Scientist: The target is translation initiation factor IF-1 from Mycoplasma: MSKDSSKFSLEGKVVKMVTAENVKVELSNKKVMDCHLAKKLKKYSSYILEGDPVIVEIDPYDLSKGKIIERIKVR

The starting design is an antibody Fv: VH: EVQLVESGGGLVKPGGSLRLSCAASGFMFRIYDMHWVRQTPEKRLEWVATIEFIDNDKYFPDSVKGRFTISRDNAKNSLYLQMNSLRAEDTAVYYCARQNWGVTKYPIAGLDVWGQGTTVTVSS VL: DIVMTQTPLSLSVTPGQPASISCKSSQRLLDSFGKTRLNWYLQKPGQSPQLLIYYASNRFSGVPDRFSGSGSGTDFTLKISRVEAEDVGVYYCMQDLDYPYTFGGGTKVEIK

Numbering runs sequentially along each chain. How does the antibody sit?

Colleague: All structures and binding effects here are computed, not measured. Heavy-chain Glu52, Asp55 and Asp57 form salt bridges with target Lys31. Heavy-chain Met28, Arg30 and Ile31 gather around target Pro60, while heavy-chain Phe53 rests against target Phe8 and Leu63. Light-chain CDR-L1 lies across the target strands around Lys13 and Leu27, and CDR-L3 meets target Lys30.

Scientist: What does light-chain Asp98→Ile do?

Colleague: Expected binding is about the same. This CDR-L3 aspartate forms a salt bridge with target Lys30, whereas isoleucine makes no lasting contact, so the bridge seems to contribute little.

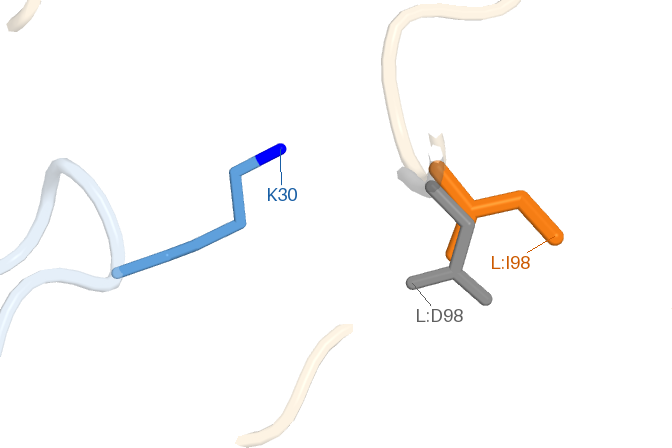
Light-chain Asp98→Ile beside target Lys30, with the old side chain gray, the new one orange and the target blue. Throughout, dashed lines are the polar contacts of just the one model drawn; only those that persist from model to model count as bonds in the text.

Scientist: And light-chain Asp98→Gly?

Colleague: Again, predicted binding hardly moves. Glycine only grazes target Lys30, suggesting that the whole side chain is dispensable.

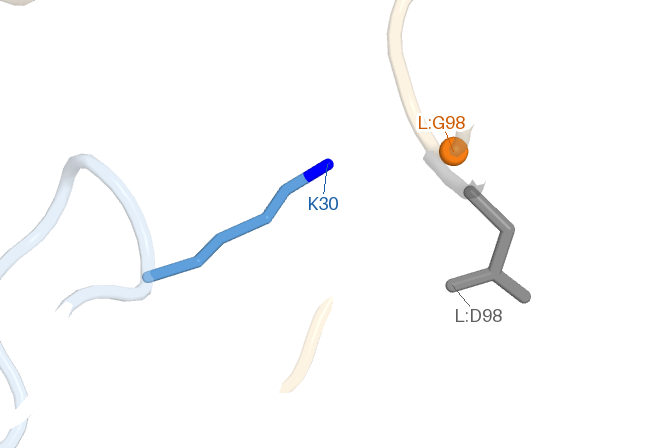
Light-chain Asp98→Gly with target Lys30.

Scientist: What about light-chain Arg37→Gly?

Colleague: This candidate is expected to match the parent sequence, the best design so far. The CDR-L1 arginine's hydrogen bond to the backbone of target Ser28 disappears, as does the one from the light-chain Leu97 backbone to target Lys30. Neither appears essential.

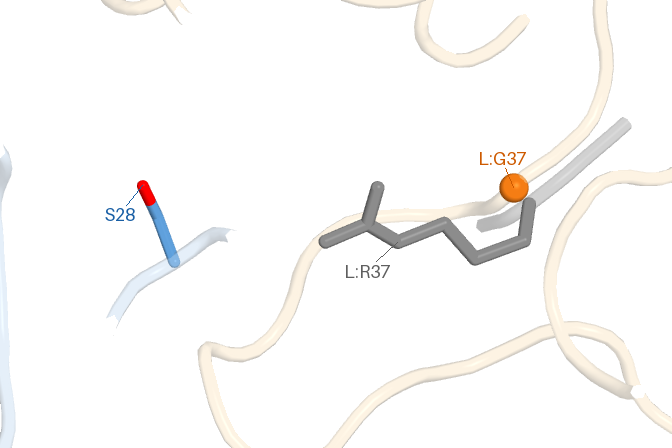
Light-chain Arg37→Gly with target Ser28.

Scientist: Suppose heavy-chain Arg30→Asn and Asp57→Tyr come together.

Colleague: That is expected to be a far weaker binder. In the parent sequence, heavy-chain Arg30 hydrogen-bonds to the target Pro60 backbone and lies against target Pro60 and Tyr61, while heavy-chain Asp57 pairs with target Lys31. The candidate cannot be placed reliably on the target, so its contacts are unknown, and neither substitution can be singled out.

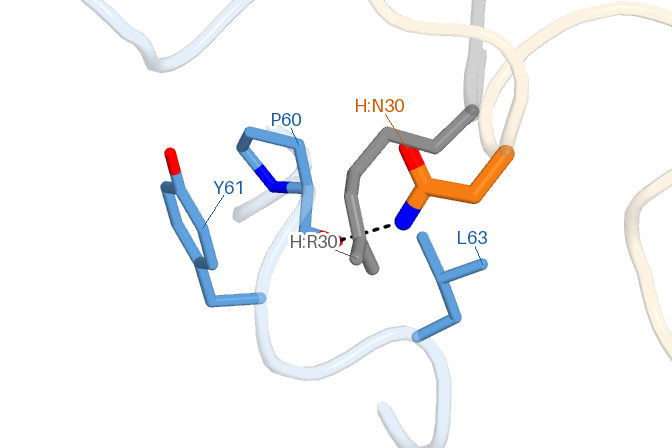
Heavy-chain Arg30→Asn with target Pro60, Tyr61 and Leu63.

Scientist: How about heavy-chain Phe53→Met with light-chain Leu97→Arg?

Colleague: A weaker binder is expected. The CDR-H2 methionine still touches target Phe8 but loses target Leu63. The arginine keeps the backbone hydrogen bond to target Lys30, and light-chain Asp96 adds another. A flexible side chain may fill the hydrophobic patch less well than a ring, though either substitution could be responsible.

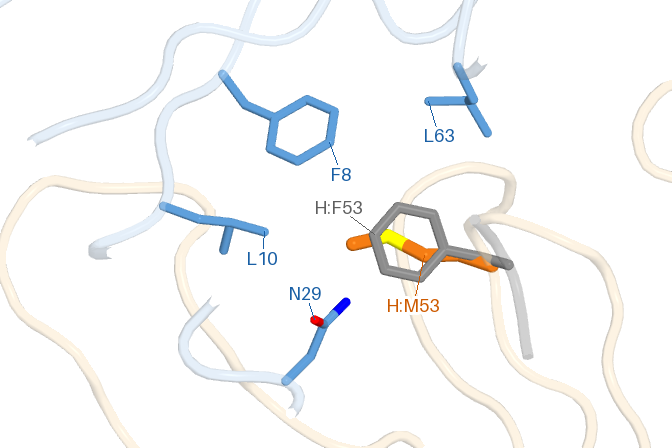
Heavy-chain Phe53→Met with target Phe8, Leu10, Asn29 and Leu63.

Scientist: What happens with light-chain Lys35→Tyr?

Colleague: Predicted binding stays level, so the parent sequence stands. Where the CDR-L1 lysine has no stable partner, tyrosine leans on target Glu11 and hydrogen-bonds to it. Heavy-chain Lys105 also gains a salt bridge with target Glu70. The contacts don't explain why this brings no benefit.

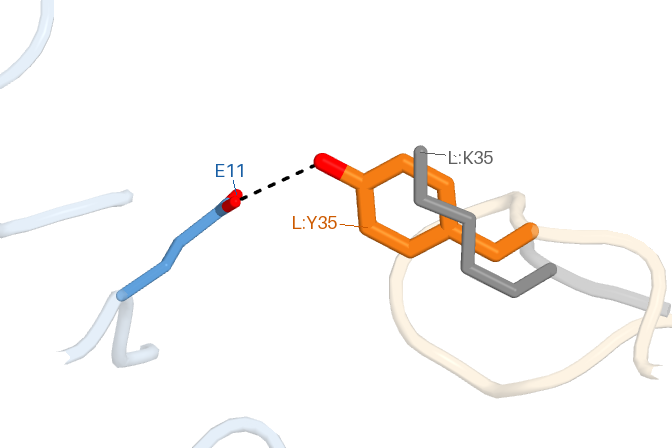
Light-chain Lys35→Tyr with target Glu11.

Scientist: And heavy-chain Arg30→Ser with light-chain Arg37→Phe?

Colleague: The pair is expected to give a much weaker binder. The arginines that hydrogen-bond to the target backbone at Pro60 and Ser28 are replaced, and no trustworthy bound arrangement emerges. Both candidates lacking heavy-chain Arg30 fare badly, which hints that it matters, but each carries another substitution.

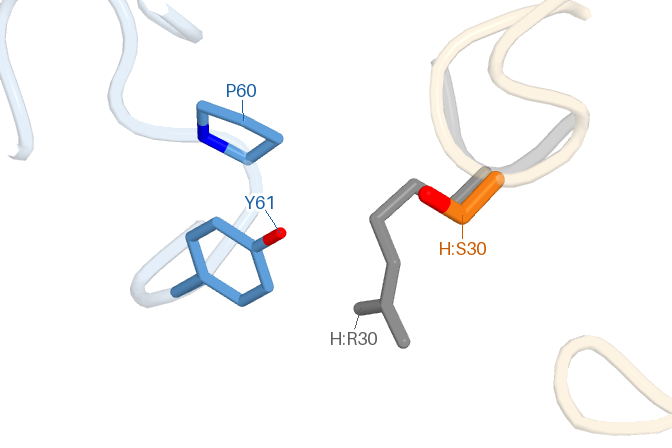
Heavy-chain Arg30→Ser with target Pro60 and Tyr61.

Scientist: What does heavy-chain Glu52→Asp do?

Colleague: This candidate is expected to be a stronger binder and becomes the parent sequence. The CDR-H2 aspartate retains the packing and salt bridge with target Lys31, and heavy-chain Asp33 now touches and hydrogen-bonds to target Asn29. Being one methylene shorter, aspartate may let that target loop settle closer.

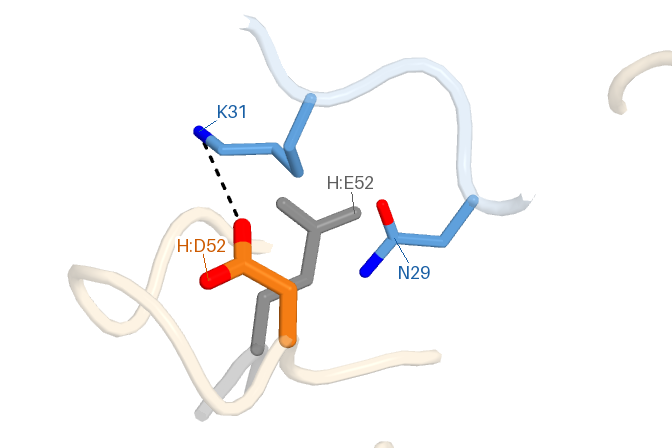
Heavy-chain Glu52→Asp with target Asn29 and Lys31.

Scientist: And nearby, heavy-chain Asp57→Met?

Colleague: It is expected to be a weaker binder. The salt bridge to target Lys31 gives way to a glancing touch. Methionine is uncharged, so the lysine's positive charge is probably less well balanced.

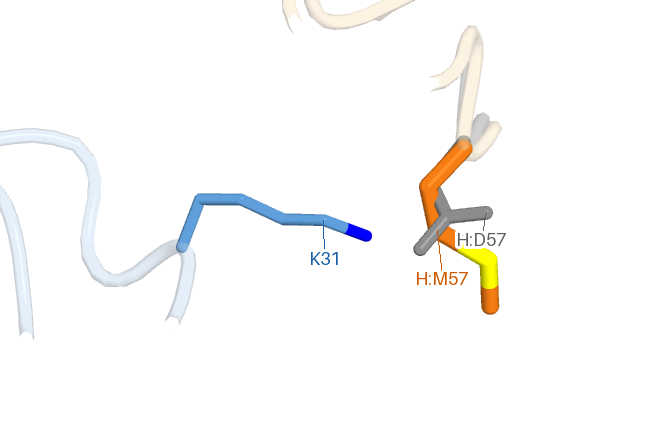
Heavy-chain Asp57→Met with target Lys31.

Scientist: How does light-chain Asp98→Glu fare?

Colleague: No real change in binding is predicted. Glutamate keeps the charge but loses the salt bridge, merely brushing target Lys30. As with isoleucine and glycine, that bridge looks optional.

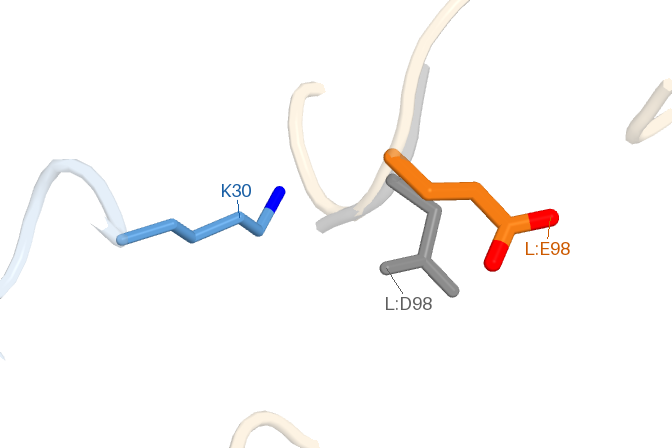
Light-chain Asp98→Glu with target Lys30.

Scientist: What about light-chain Phe33→Leu together with light-chain Lys35→Tyr?

Colleague: A stronger binder is expected, and both substitutions enter the parent sequence. Leucine keeps the phenylalanine's contacts with target Glu11, Gly12 and Lys13, leaves target Glu26, Leu27 and Ser28, and reaches target Pro53. Tyrosine again touches and hydrogen-bonds to target Glu11. Elsewhere, heavy-chain Phe53 gains target Leu10, and heavy-chain Ile54 loses target Met33. Tyrosine alone is neutral in the starting design, so the gain may come from leucine or from the combination.

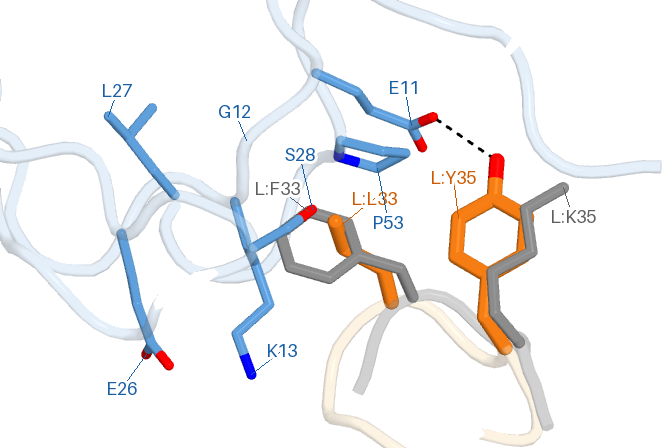
Light-chain Phe33→Leu and Lys35→Tyr with target Glu11, Gly12, Lys13, Glu26, Leu27, Ser28 and Pro53.

Scientist: What follows from heavy-chain Asp55→Lys?

Colleague: The expectation is a weaker binder. The salt bridge to target Lys31 vanishes, and the new lysine finds no steady partner, plausibly because like charges repel. Heavy-chain Tyr59 gains a hydrogen bond to target Lys31, but heavy-chain Val103 slips off target Phe8, and light-chain Leu33 off target Pro53.

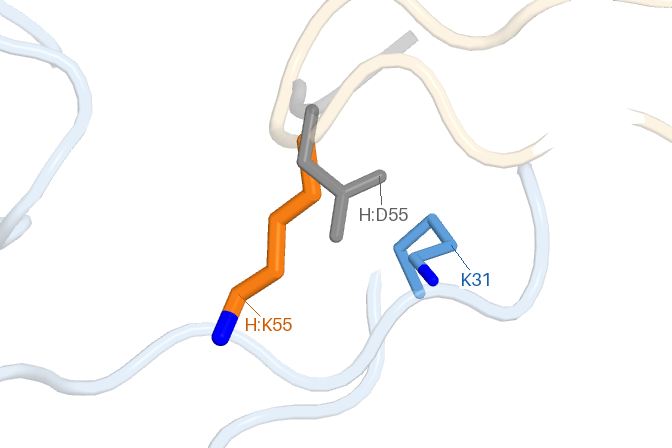
Heavy-chain Asp55→Lys with target Lys31.

Scientist: And heavy-chain Asp52→Glu, restoring the original residue?

Colleague: This is expected to be a weaker binder, so aspartate stays. The bridge to target Lys31 persists, but heavy-chain Asp33 loses its hydrogen bond to target Asn29, and heavy-chain Phe53 and Ile54 part from target Leu10 and Leu27, respectively. New light-chain contacts with target Ser28 and Lys30 apparently don't compensate. This supports the idea that the acid's length matters.

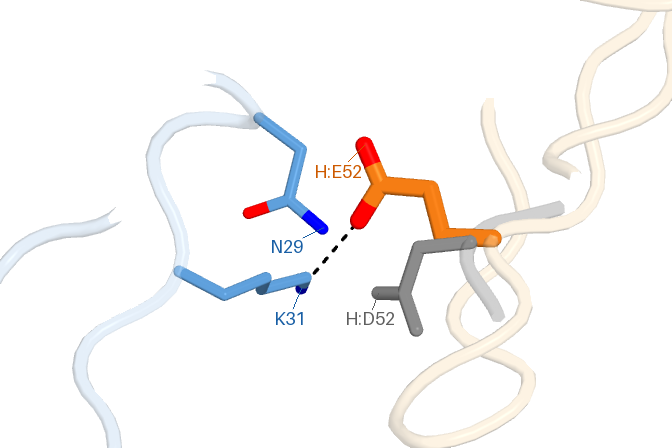
Heavy-chain Asp52→Glu with target Asn29 and Lys31.

Scientist: How about light-chain Arg37→Tyr?

Colleague: That candidate is expected to be a far weaker binder. Hydrogen bonding to target Ser28 is lost, and the ring lies against target Lys30. Light-chain Asp98 loses its bridge to that lysine and light-chain Leu33 leaves target Glu11, although new hydrogen bonds reach target Lys13 and Lys30. Since glycine is tolerated here in the starting design, the likelier problem is a bulky ring disturbing its neighbours.

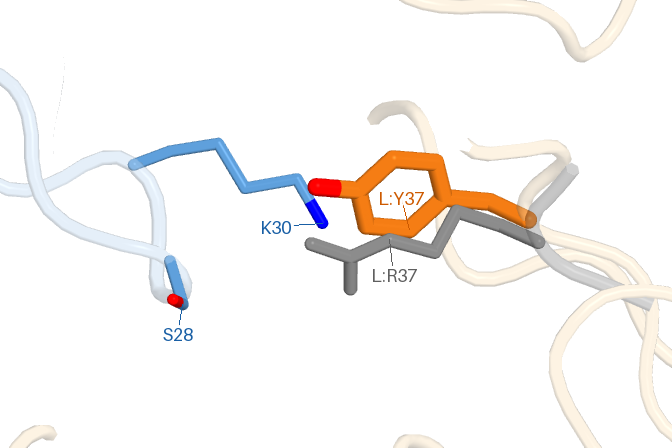
Light-chain Arg37→Tyr with target Ser28 and Lys30.

Scientist: What does heavy-chain Trp101→Thr do?

Colleague: It is expected to bind about as well as the parent sequence, which keeps tryptophan. The CDR-H3 ring rests on target Ser28 and Asn29, whereas threonine only skims target Leu10 and Asn29. Light-chain Leu33 also loses target Pro53. The large ring seems to add little.

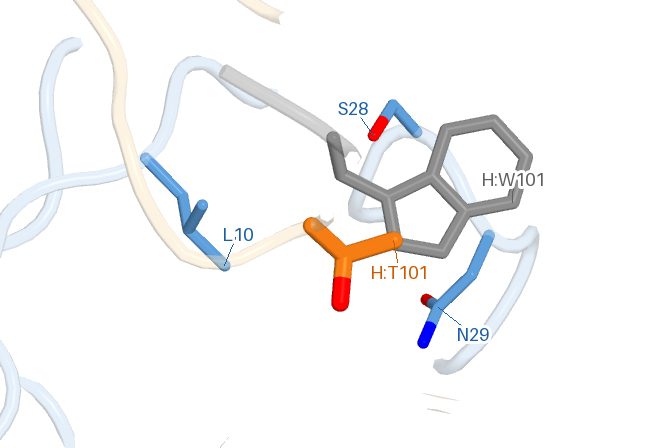
Heavy-chain Trp101→Thr with target Leu10, Ser28 and Asn29.

Scientist: And heavy-chain Gly102→Met?

Colleague: A stronger binder is expected, and the substitution is kept. Glycine scarcely reaches target Ser9 and Leu10, while methionine settles against target Phe8. Heavy-chain Val103 trades target Phe8 for Glu11 and forms a backbone-to-backbone hydrogen bond with target Ser9. Heavy-chain Trp101 gains target Leu10, though heavy-chain Ile54 loses target Leu27. The added hydrophobic side chain may seat CDR-H3 along this strand.

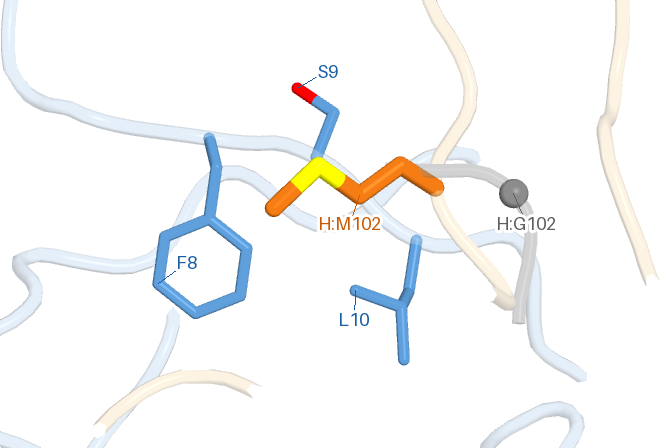
Heavy-chain Gly102→Met with target Phe8, Ser9 and Leu10.

Scientist: Which design is best overall?

Colleague: The one combining heavy-chain Glu52→Asp and Gly102→Met with light-chain Phe33→Leu and Lys35→Tyr. Its interface is confidently modelled, and it is expected to be a far stronger binder than the starting design: VH: EVQLVESGGGLVKPGGSLRLSCAASGFMFRIYDMHWVRQTPEKRLEWVATIDFIDNDKYFPDSVKGRFTISRDNAKNSLYLQMNSLRAEDTAVYYCARQNWMVTKYPIAGLDVWGQGTTVTVSS VL: DIVMTQTPLSLSVTPGQPASISCKSSQRLLDSLGYTRLNWYLQKPGQSPQLLIYYASNRFSGVPDRFSGSGSGTDFTLKISRVEAEDVGVYYCMQDLDYPYTFGGGTKVEIK

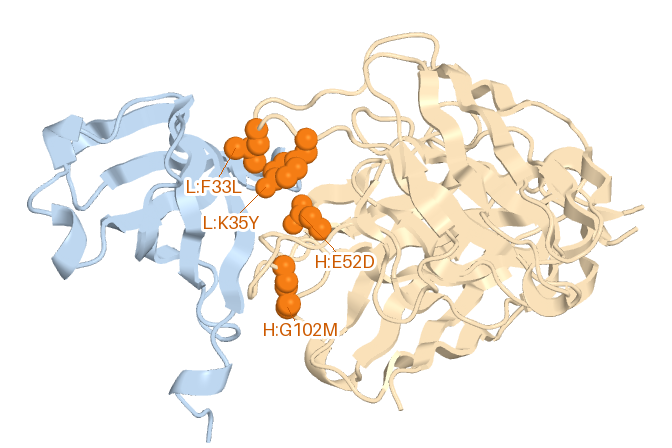
The final complex, with the target pale blue, the binder pale orange and the side chains that differ from the start as orange spheres.

Scientist: So what does this target want from a binder?

Colleague: The predictions favor acids around target Lys31 at heavy-chain positions 52, 55 and 57, with the shorter aspartate at 52. They favor hydrophobic cover for target Phe8 from heavy-chain Met102 and probably Phe53, and light-chain Leu33 together with Tyr35 near target Glu11. Heavy-chain Arg30 looks worth keeping beside target Pro60, although no candidate isolates it. Light-chain position 98 is permissive, and heavy-chain position 101 tolerates threonine. The predictions argue against neutralizing or reversing the charges around target Lys31, and against an aromatic ring at light-chain position 37.